# Nanobody mutants against a MerR family regulator

The target was a MerR family transcriptional regulator from Actinomycetes, possibly a single domain of it. The nanobody's site was a mostly helical surface combining hydrophobic side chains with several glutamates.

Target sequence: MTERGEELGVYAISVVAQLVGTGQQNIRLYERKGLLTPDRTAGGTRQYSNADLAVLQRIGELLEEGLNLAGVAKVLELEAVNARLQGELSRLRSRRT

Starting nanobody: QVQLQESGGGLVQPGGSLRLSCAASGFTGSTRFMYWVRQAPEKGLEWVSTIKSKSGSTYYKDSVKGRFTVSRDNAKNTLYLQMNSLKPEDAAQYYCARIGYDPELGGYRGQGTQVTVSS

Predicted complex (target, then binder):
Amino acid sequence: MTERGEELGVYAISVVAQLVGTGQQNIRLYERKGLLTPDRTAGGTRQYSNADLAVLQRIGELLEEGLNLAGVAKVLELEAVNARLQGELSRLRSRRT
Amino acid sequence: QVQLQESGGGLVQPGGSLRLSCAASGFTGSTRFMYWVRQAPEKGLEWVSTIKSKSGSTYYKDSVKGRFTVSRDNAKNTLYLQMNSLKPEDAAQYYCARIGYDPELGGYRGQGTQVTVSS
């Protein structure tokens, strides 16, 4: 359990592109559209975390359902809000009787 | 709740074949990208293959292209990895996975199934 959370990977764009089955140009487009913000090395090279990989995979899934990128952005935003609210609800329920 | 259960591993000779299965429950596998990953002793997790959701397009690590085939049976909510021409370097614990951002869903991969290739 802690191993998954503590062993977050750092990936080059070529590796991420292969993993998610998309072109590097598409990944750069998603960044330009604000869907993800990868970290950079001191030399300016993009580094993708496991969290970035999960976002890229979700983008791919939503595009395959027929959404355009504007729709993808809205779904990602709503899913993030929903996850936060679900977590807060769970914490409140565990504290109350 | 999301569960993945791998099976079909075993001992084979070099050049042999195995077919791994991954039964999914708690979600519809055809709506998600699914992965096979593996881990050999003293090594980290290594990506093996991807199958996309609706399109079903498949992608492979270079070292397994032409030998491994990922597929799914949507009626059974099951993912497969057909492994042919197995080599000693393919020996590992194999996991199917739905890579997720949420660490609370630690059931996004199963316990794995062991593939052993004798010399």
């Amino acid at each position: 359990m802690t191993e998954r959370g503590e062993e977050l990977g750092v990936y080059a764009i070529s590796v991420v592109a292969q993993l998610v089955g998309t072109g590097q140009q598409n990944i750069r487009l998603y960044e330009r559209k604000g869907l993800l913000t990868p970290d950079r090395t001191a030399g300016g090279t993009r580094q993708y975390s496991n969290a970035d990989l999960a976002v890229l995979q979700r983008i791919g899934e939503l595009l395959e359902e027929g959404l355009n990128l504007a729709g993808v952005a809205k779904v990602l935003e709503l899913e993030a809000v929903n996850a936060r609210l679900q977590g807060e609800l769970s914490r409140l329920r565990s504290r109350r009787t | 709740q999301v569960q993945l259960q791998e099976s079909g591993g075993g001992l084979v000779q070099p050049g042999g074949s195995l077919r791994l299965s991954c039964a999914a429950s708690g979600f519809t596998g055809s709506t998600r990208f699914m992965y096979w990953v593996r881990q050999a002793p003293e090594k980290g997790l290594e990506w093996v293959s991807t199958i996309k959701s609706k399109s079903g397009s498949t992608y492979y690590k270079d070292s397994v292209k032409g030998r491994f085939t990922v597929s799914r049976d949507n009626a059974k909510n099951t993912l497969y990895l057909q492994m042919n021409s197995l080599k000693p370097e393919d020996a590992a614990q194999y996991y199917c996975a739905r890579i997720g951002y949420d660490p609370e869903l630690g059931g996004y991969r199963g316990q794995g199934t062991q593939v052993t290739v004798s010399s």

Every structure and effect described here was computed, and none was measured. Numbering runs sequentially along each chain rather than by an antibody scheme, and residues belong to the nanobody unless marked as the target's.

## Tyr35 to Leu and Leu105 to Ile

Tyr35 in CDR1 grazed target Leu19 and Gln57, while Leu105 in CDR3 had no stable contact. The double mutant was strongly disfavored by the calculation relative to the start. It could not be placed reliably on the target, and neither mutation could be blamed individually.

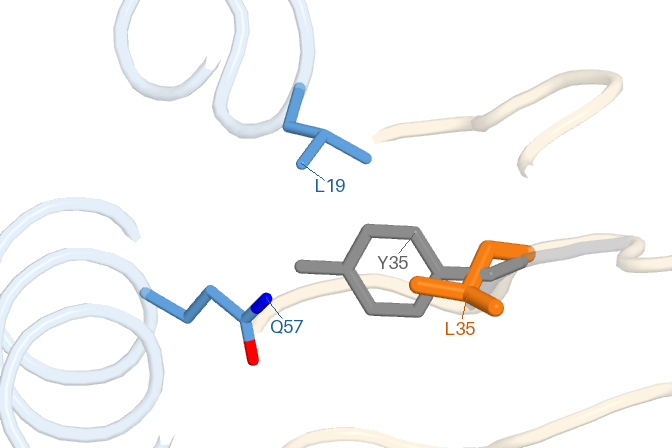
Tyr35 to Leu, overlaid on the earlier pose, with the old side chain gray, the new one orange and target Leu19 and Gln57 blue. These views use one predicted model apiece and draw its polar contacts as dashes; only those that persist from model to model count as bonds in the text.

## Lys54 to Asn

Lys54 in CDR2 lay against target Glu64 and hydrogen-bonded to it through the backbone. Predicted binding was weaker with Asn. The backbone bond survived and a bond to that glutamate's main chain appeared, but the packing was lost. A long, positive side chain probably suited this acidic neighbor better.

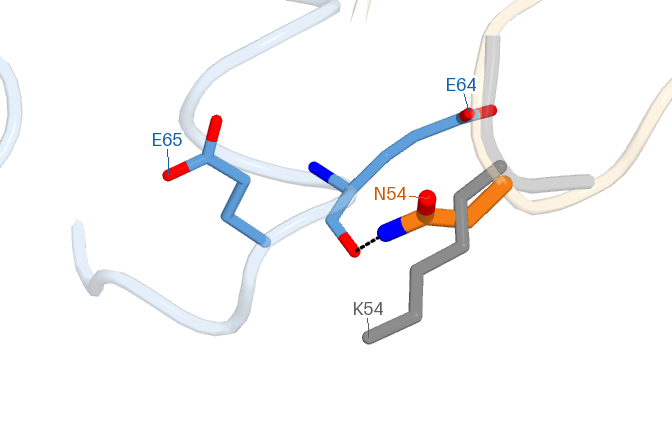
Lys54 to Asn, with target Glu64 and Glu65.

## Ser55 to Tyr and Gly107 to Asp

Ser55 in CDR2 hydrogen-bonded to target Glu64 through both backbone and hydroxyl, whereas Gly107 in CDR3 had no lasting contact. The pair was predicted to be highly deleterious, and no dependable binding mode emerged. Tyr may have crowded the glutamate, though Asp107 could also have contributed.

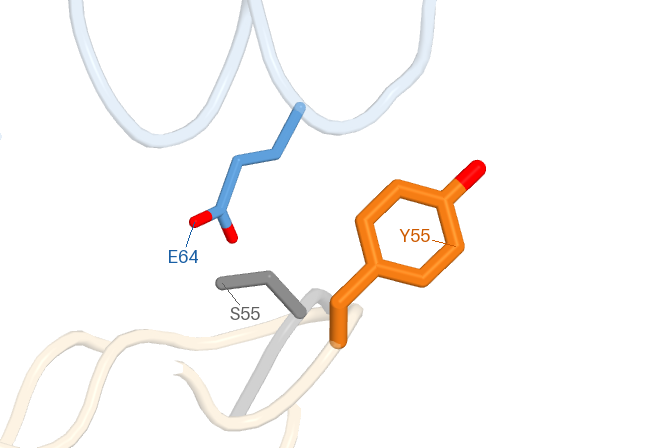
Ser55 to Tyr, with target Glu64.

## Ser53 to Thr

Ser53 in CDR2 also held target Glu64 through its backbone and hydroxyl. With Thr, predicted binding was far weaker, and the nanobody's placement became uncertain. Thr retains a hydroxyl, so its extra methyl group probably did not fit the loop around the glutamate.

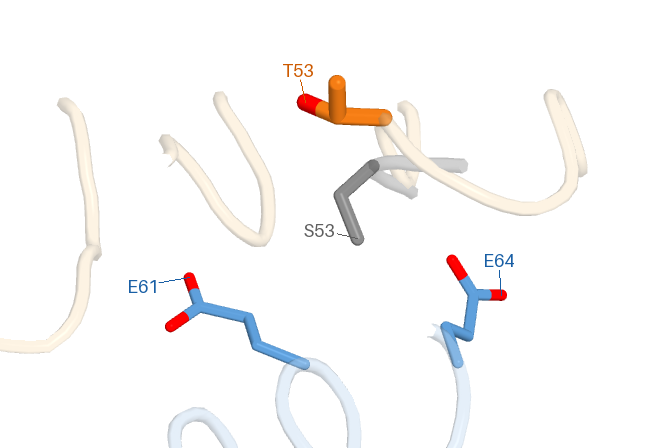
Ser53 to Thr, overlaid on the earlier pose, with target Glu61 and Glu64.

## Ser55 to Arg

This mutant changed only Ser55, a hydrogen-bond partner of target Glu64. The calculation strongly disfavored it and gave no reliable complex. A complementary charge apparently could not replace a small hydroxyl at the right distance.

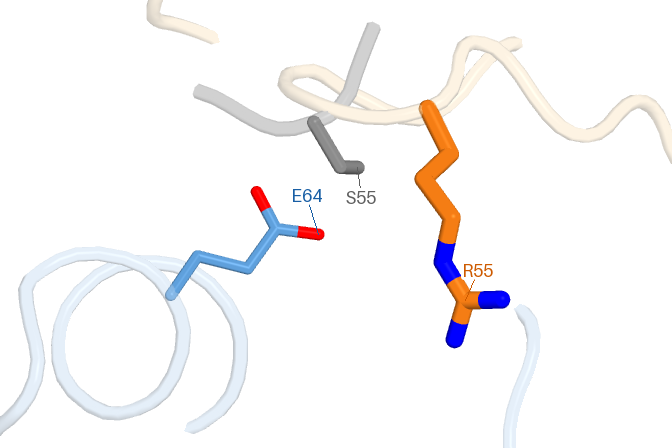
Ser55 to Arg, with target Glu64.

## Tyr108 to Ser

Tyr108 in CDR3 made no consistent contact with the target. Replacing it with Ser was predicted to be highly deleterious, leaving no well-defined pose. Interface contacts did not explain this, although the ring may have supported the loop's shape.

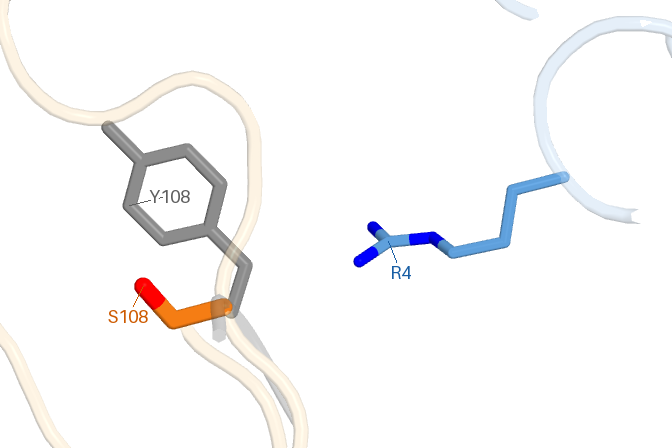
Tyr108 to Ser, overlaid on the earlier pose, with target Arg4.

## Asp102 to Gly

Asp102 in CDR3 had no regular partner on the target. Predicted binding was stronger with Gly, and this mutant replaced the start as the best design so far. Gly102 brushed target Glu79 and Ala83, and neighboring Tyr101 gained packing against target Ala54. Removing a negative charge near a glutamate may have eased repulsion, or glycine may have let the loop settle closer.

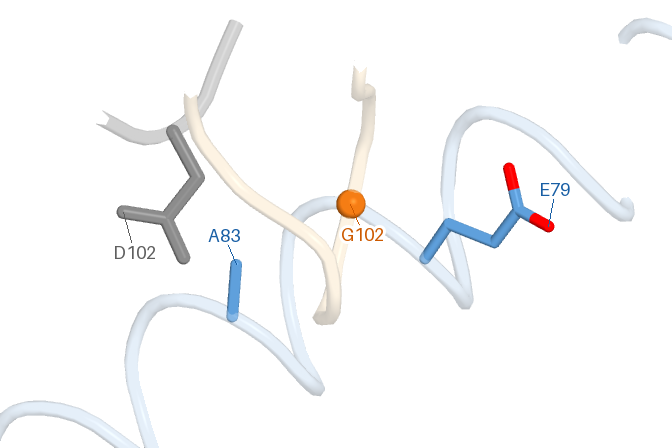
Asp102 to Gly, with the old binder overlaid on the new pose beside target Glu79 and Ala83.

## Leu105 to Val

In the Gly102 design, Leu105 still lacked a stable target contact. Val was disfavored by the calculation. It did rest against target Ala51, so the contacts offered no explanation for the decline.

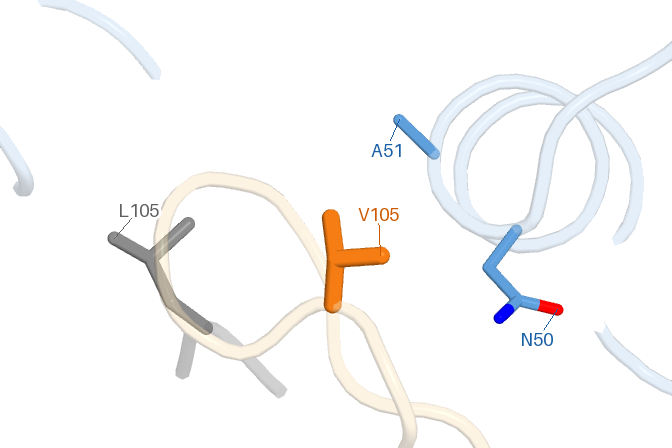
Leu105 to Val, with the old binder overlaid on the new pose beside target Asn50 and Ala51.

## Tyr59 to Gln and Gly106 to Phe

Tyr59 in CDR2 lay against target Gly21 and hydrogen-bonded to its backbone, while Gly106 in CDR3 had no persistent contact. The pair was predicted to be beneficial, and both mutations were carried forward.

Gln59 kept the packing without the bond, and Phe106 met target Leu19. The pose shifted: Tyr35 packed against and hydrogen-bonded to target Gln57, and the Pro103 backbone bonded to target Asn50. Ile99 lost its packing with target Gln57, as did Tyr101 with target Val55 and Arg58. The added hydrophobic contact or the new bonds may have helped, but neither mutation was tested alone.

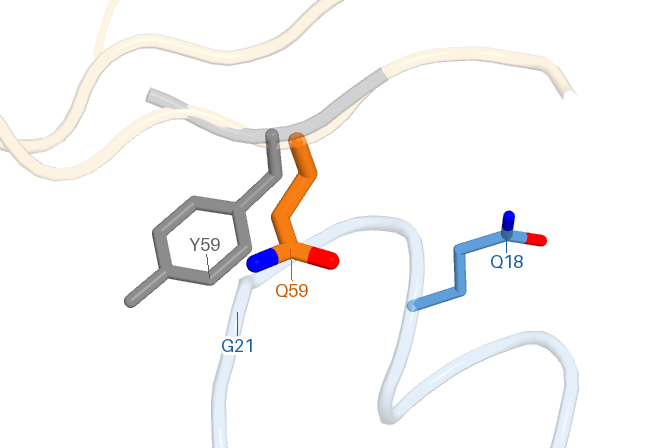
Tyr59 to Gln, with target Gln18 and Gly21.

## Phe33 to Ser

Phe33 in CDR1 covered target Gln57, Gly60 and Glu61, and its backbone bonded to the last of these. Predicted binding became far weaker, with no trustworthy placement. Glycine leaves an open patch on a helix, which a ring could probably fill much better than Ser.

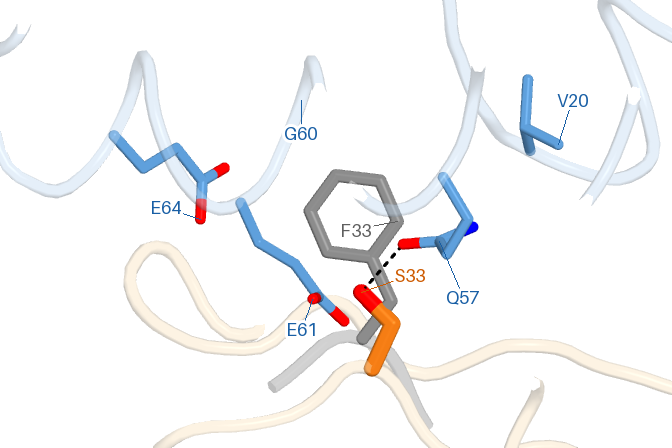
Phe33 to Ser, with target Val20, Gln57, Gly60, Glu61 and Glu64.

## Arg98 to Asp

Arg98 in CDR3 formed a salt bridge with target Glu61. The charge reversal was heavily disfavored by the calculation, which found no convincing pose. Asp probably replaced attraction with repulsion at this acidic helix.

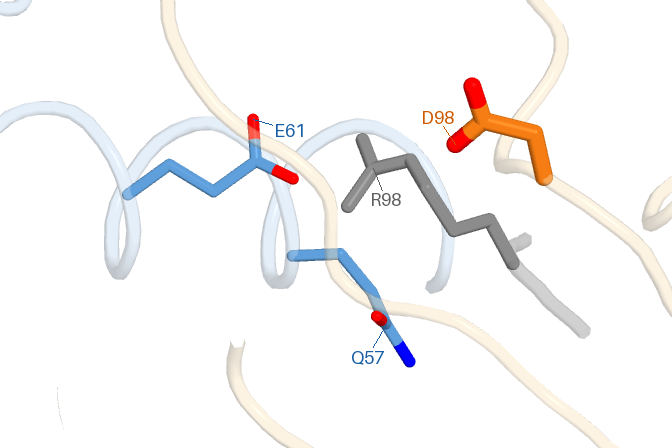
Arg98 to Asp, with target Gln57 and Glu61.

## Gly29 to Phe

Gly29 in CDR1 had no sustained target contact. The calculation favored Phe, which joined the best design so far. Phe29 made no stable contact either, but the pose shifted. Thr31, Phe33 and Ile99 gained packing against target Glu65, Glu64 and Gln57, respectively. Phe33 and Tyr35 lost packing with target Gln57, and Ile99 with target Leu53. The benefit was presumably indirect, perhaps through the shape of CDR1.

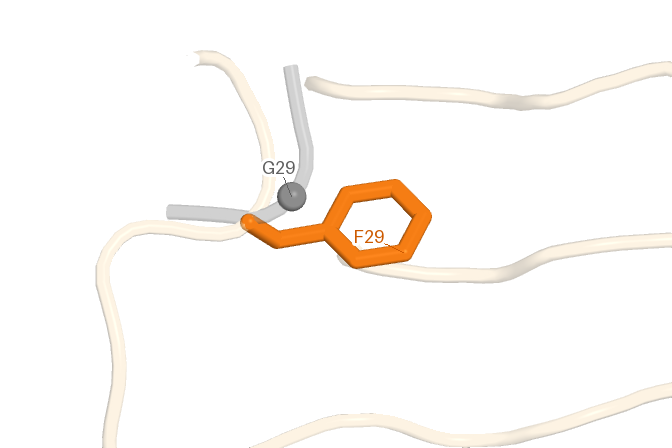
Gly29 to Phe, with no target residue near enough to draw.

## Tyr35 to Phe and Lys52 to Val

Tyr35 rested on target Leu19 and hydrogen-bonded to target Gln57. Lys52 in CDR2 lay against target Gly21 and Glu64, bonding to the glycine's backbone. Together the mutations were predicted to be highly deleterious. In a different pose, Phe35 only skimmed target Tyr11, Asn50 and Leu53, while Val52 met target Leu19. The lost polar groups may have set the orientation, though their separate roles were unresolved.

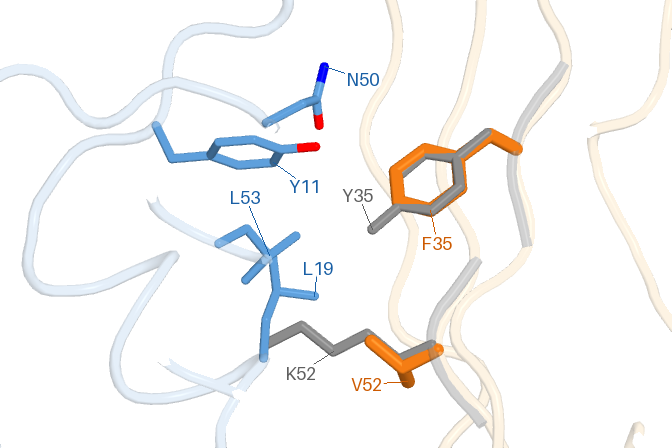
Lys52 to Val and Tyr35 to Phe, with the old binder overlaid on the new pose beside target Tyr11, Leu19, Asn50 and Leu53.

## Lys52 to Arg

Here Lys52, which spanned target Gly21 and Glu64, was changed alone. The mutation was predicted to be neutral, and Lys was retained. Arg hydrogen-bonded to target Thr22 and the backbones of target Val20 and Gly21, and formed a salt bridge with target Glu64. The cost of desolvating and ordering Arg may have offset the extra bonds.

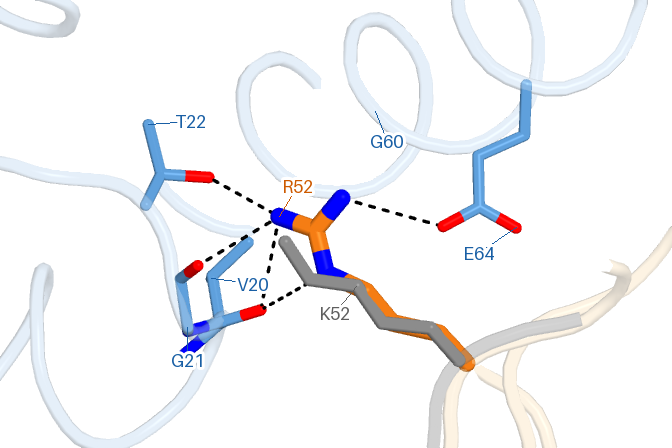
Lys52 to Arg, with target Val20, Gly21, Thr22, Gly60 and Glu64.

## Phe33 to Arg

Phe33 now lay across target Gly60, Glu61 and Glu64. Predicted binding was weaker with Arg. It kept much of the packing, bonded to the backbone of target Val20 and formed a salt bridge with target Glu64, while Tyr101 gained packing against target Glu79. However, Ser55 lost its bonds to target Glu64, and Gln59 its packing with target Gln18. Arg may have competed with CDR2 for the same glutamate.

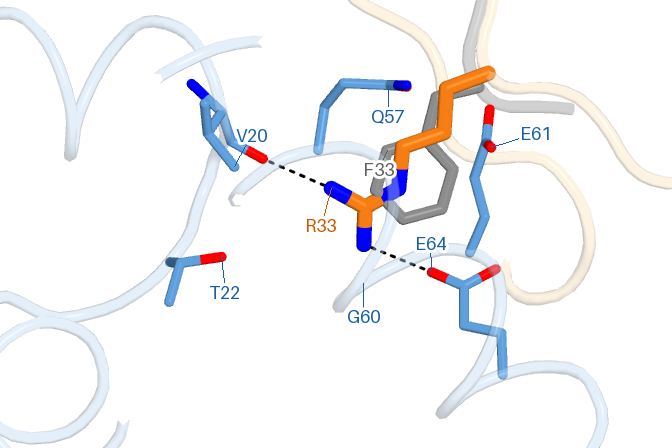
Phe33 to Arg, with target Val20, Thr22, Gln57, Gly60, Glu61 and Glu64.

## Leu105 to Val in the Phe29 design

By this stage Leu105 sat against target Asn50 and Leu53. Predicted binding was essentially unchanged with Val, and Leu stayed. Val kept both contacts, although Gln59 lost its packing with target Gln18. The same mutation had been disfavored earlier, suggesting that its effect depended on the surrounding loop and pose.

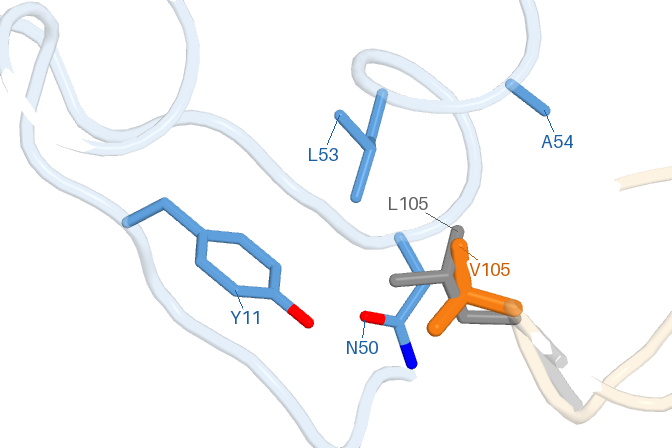
Leu105 to Val, with target Tyr11, Asn50, Leu53 and Ala54.

## Gly29 to Phe, Tyr59 to Gln, Asp102 to Gly and Gly106 to Phe combined

The best design overall carried these four mutations. It was strongly favored over the start by the calculation, and its interface was modelled with confidence.

Final nanobody: QVQLQESGGGLVQPGGSLRLSCAASGFTFSTRFMYWVRQAPEKGLEWVSTIKSKSGSTQYKDSVKGRFTVSRDNAKNTLYLQMNSLKPEDAAQYYCARIGYGPELFGYRGQGTQVTVSS

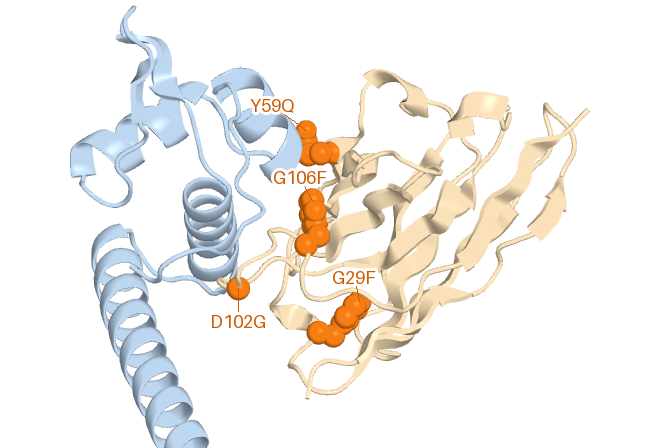
The final complex, with the target pale blue, the nanobody pale orange and side chains that differ from the start as orange spheres.

## What the predictions favored for this target

The predictions favored a CDR2 loop wrapped around target Glu64, with small serines at 53 and 55, Lys at 54, and Lys or Arg at 52. On the same target helix, they favored aromatic Phe33 over target Gly60 and positive Arg98 near target Glu61, which also paired with Arg32.

Tyr35, Trp47 and Thr50 gathered around target Leu19, with Tyr35 also bonding to target Gln57, while Gln59, Tyr60 and Asp62 met target Gln18. Ile99, Tyr101 and Leu105 supplied largely hydrophobic packing along the target helix from Asn50 to Gln57. Residues with little direct contact mattered too: Phe29, Gly102 and Tyr108 were each preferred to the alternative tried, while Gln59 and Phe106 were favored as a pair.

The calculations argued against enlarging either serine, replacing the rings at 33 or 108, placing acidic residues at 98 or 102, and removing the polar groups at 35 and 52 together. Extra salt bridges to target Glu64 brought no predicted gain, so preserving its existing hydrogen bonds appeared to matter more.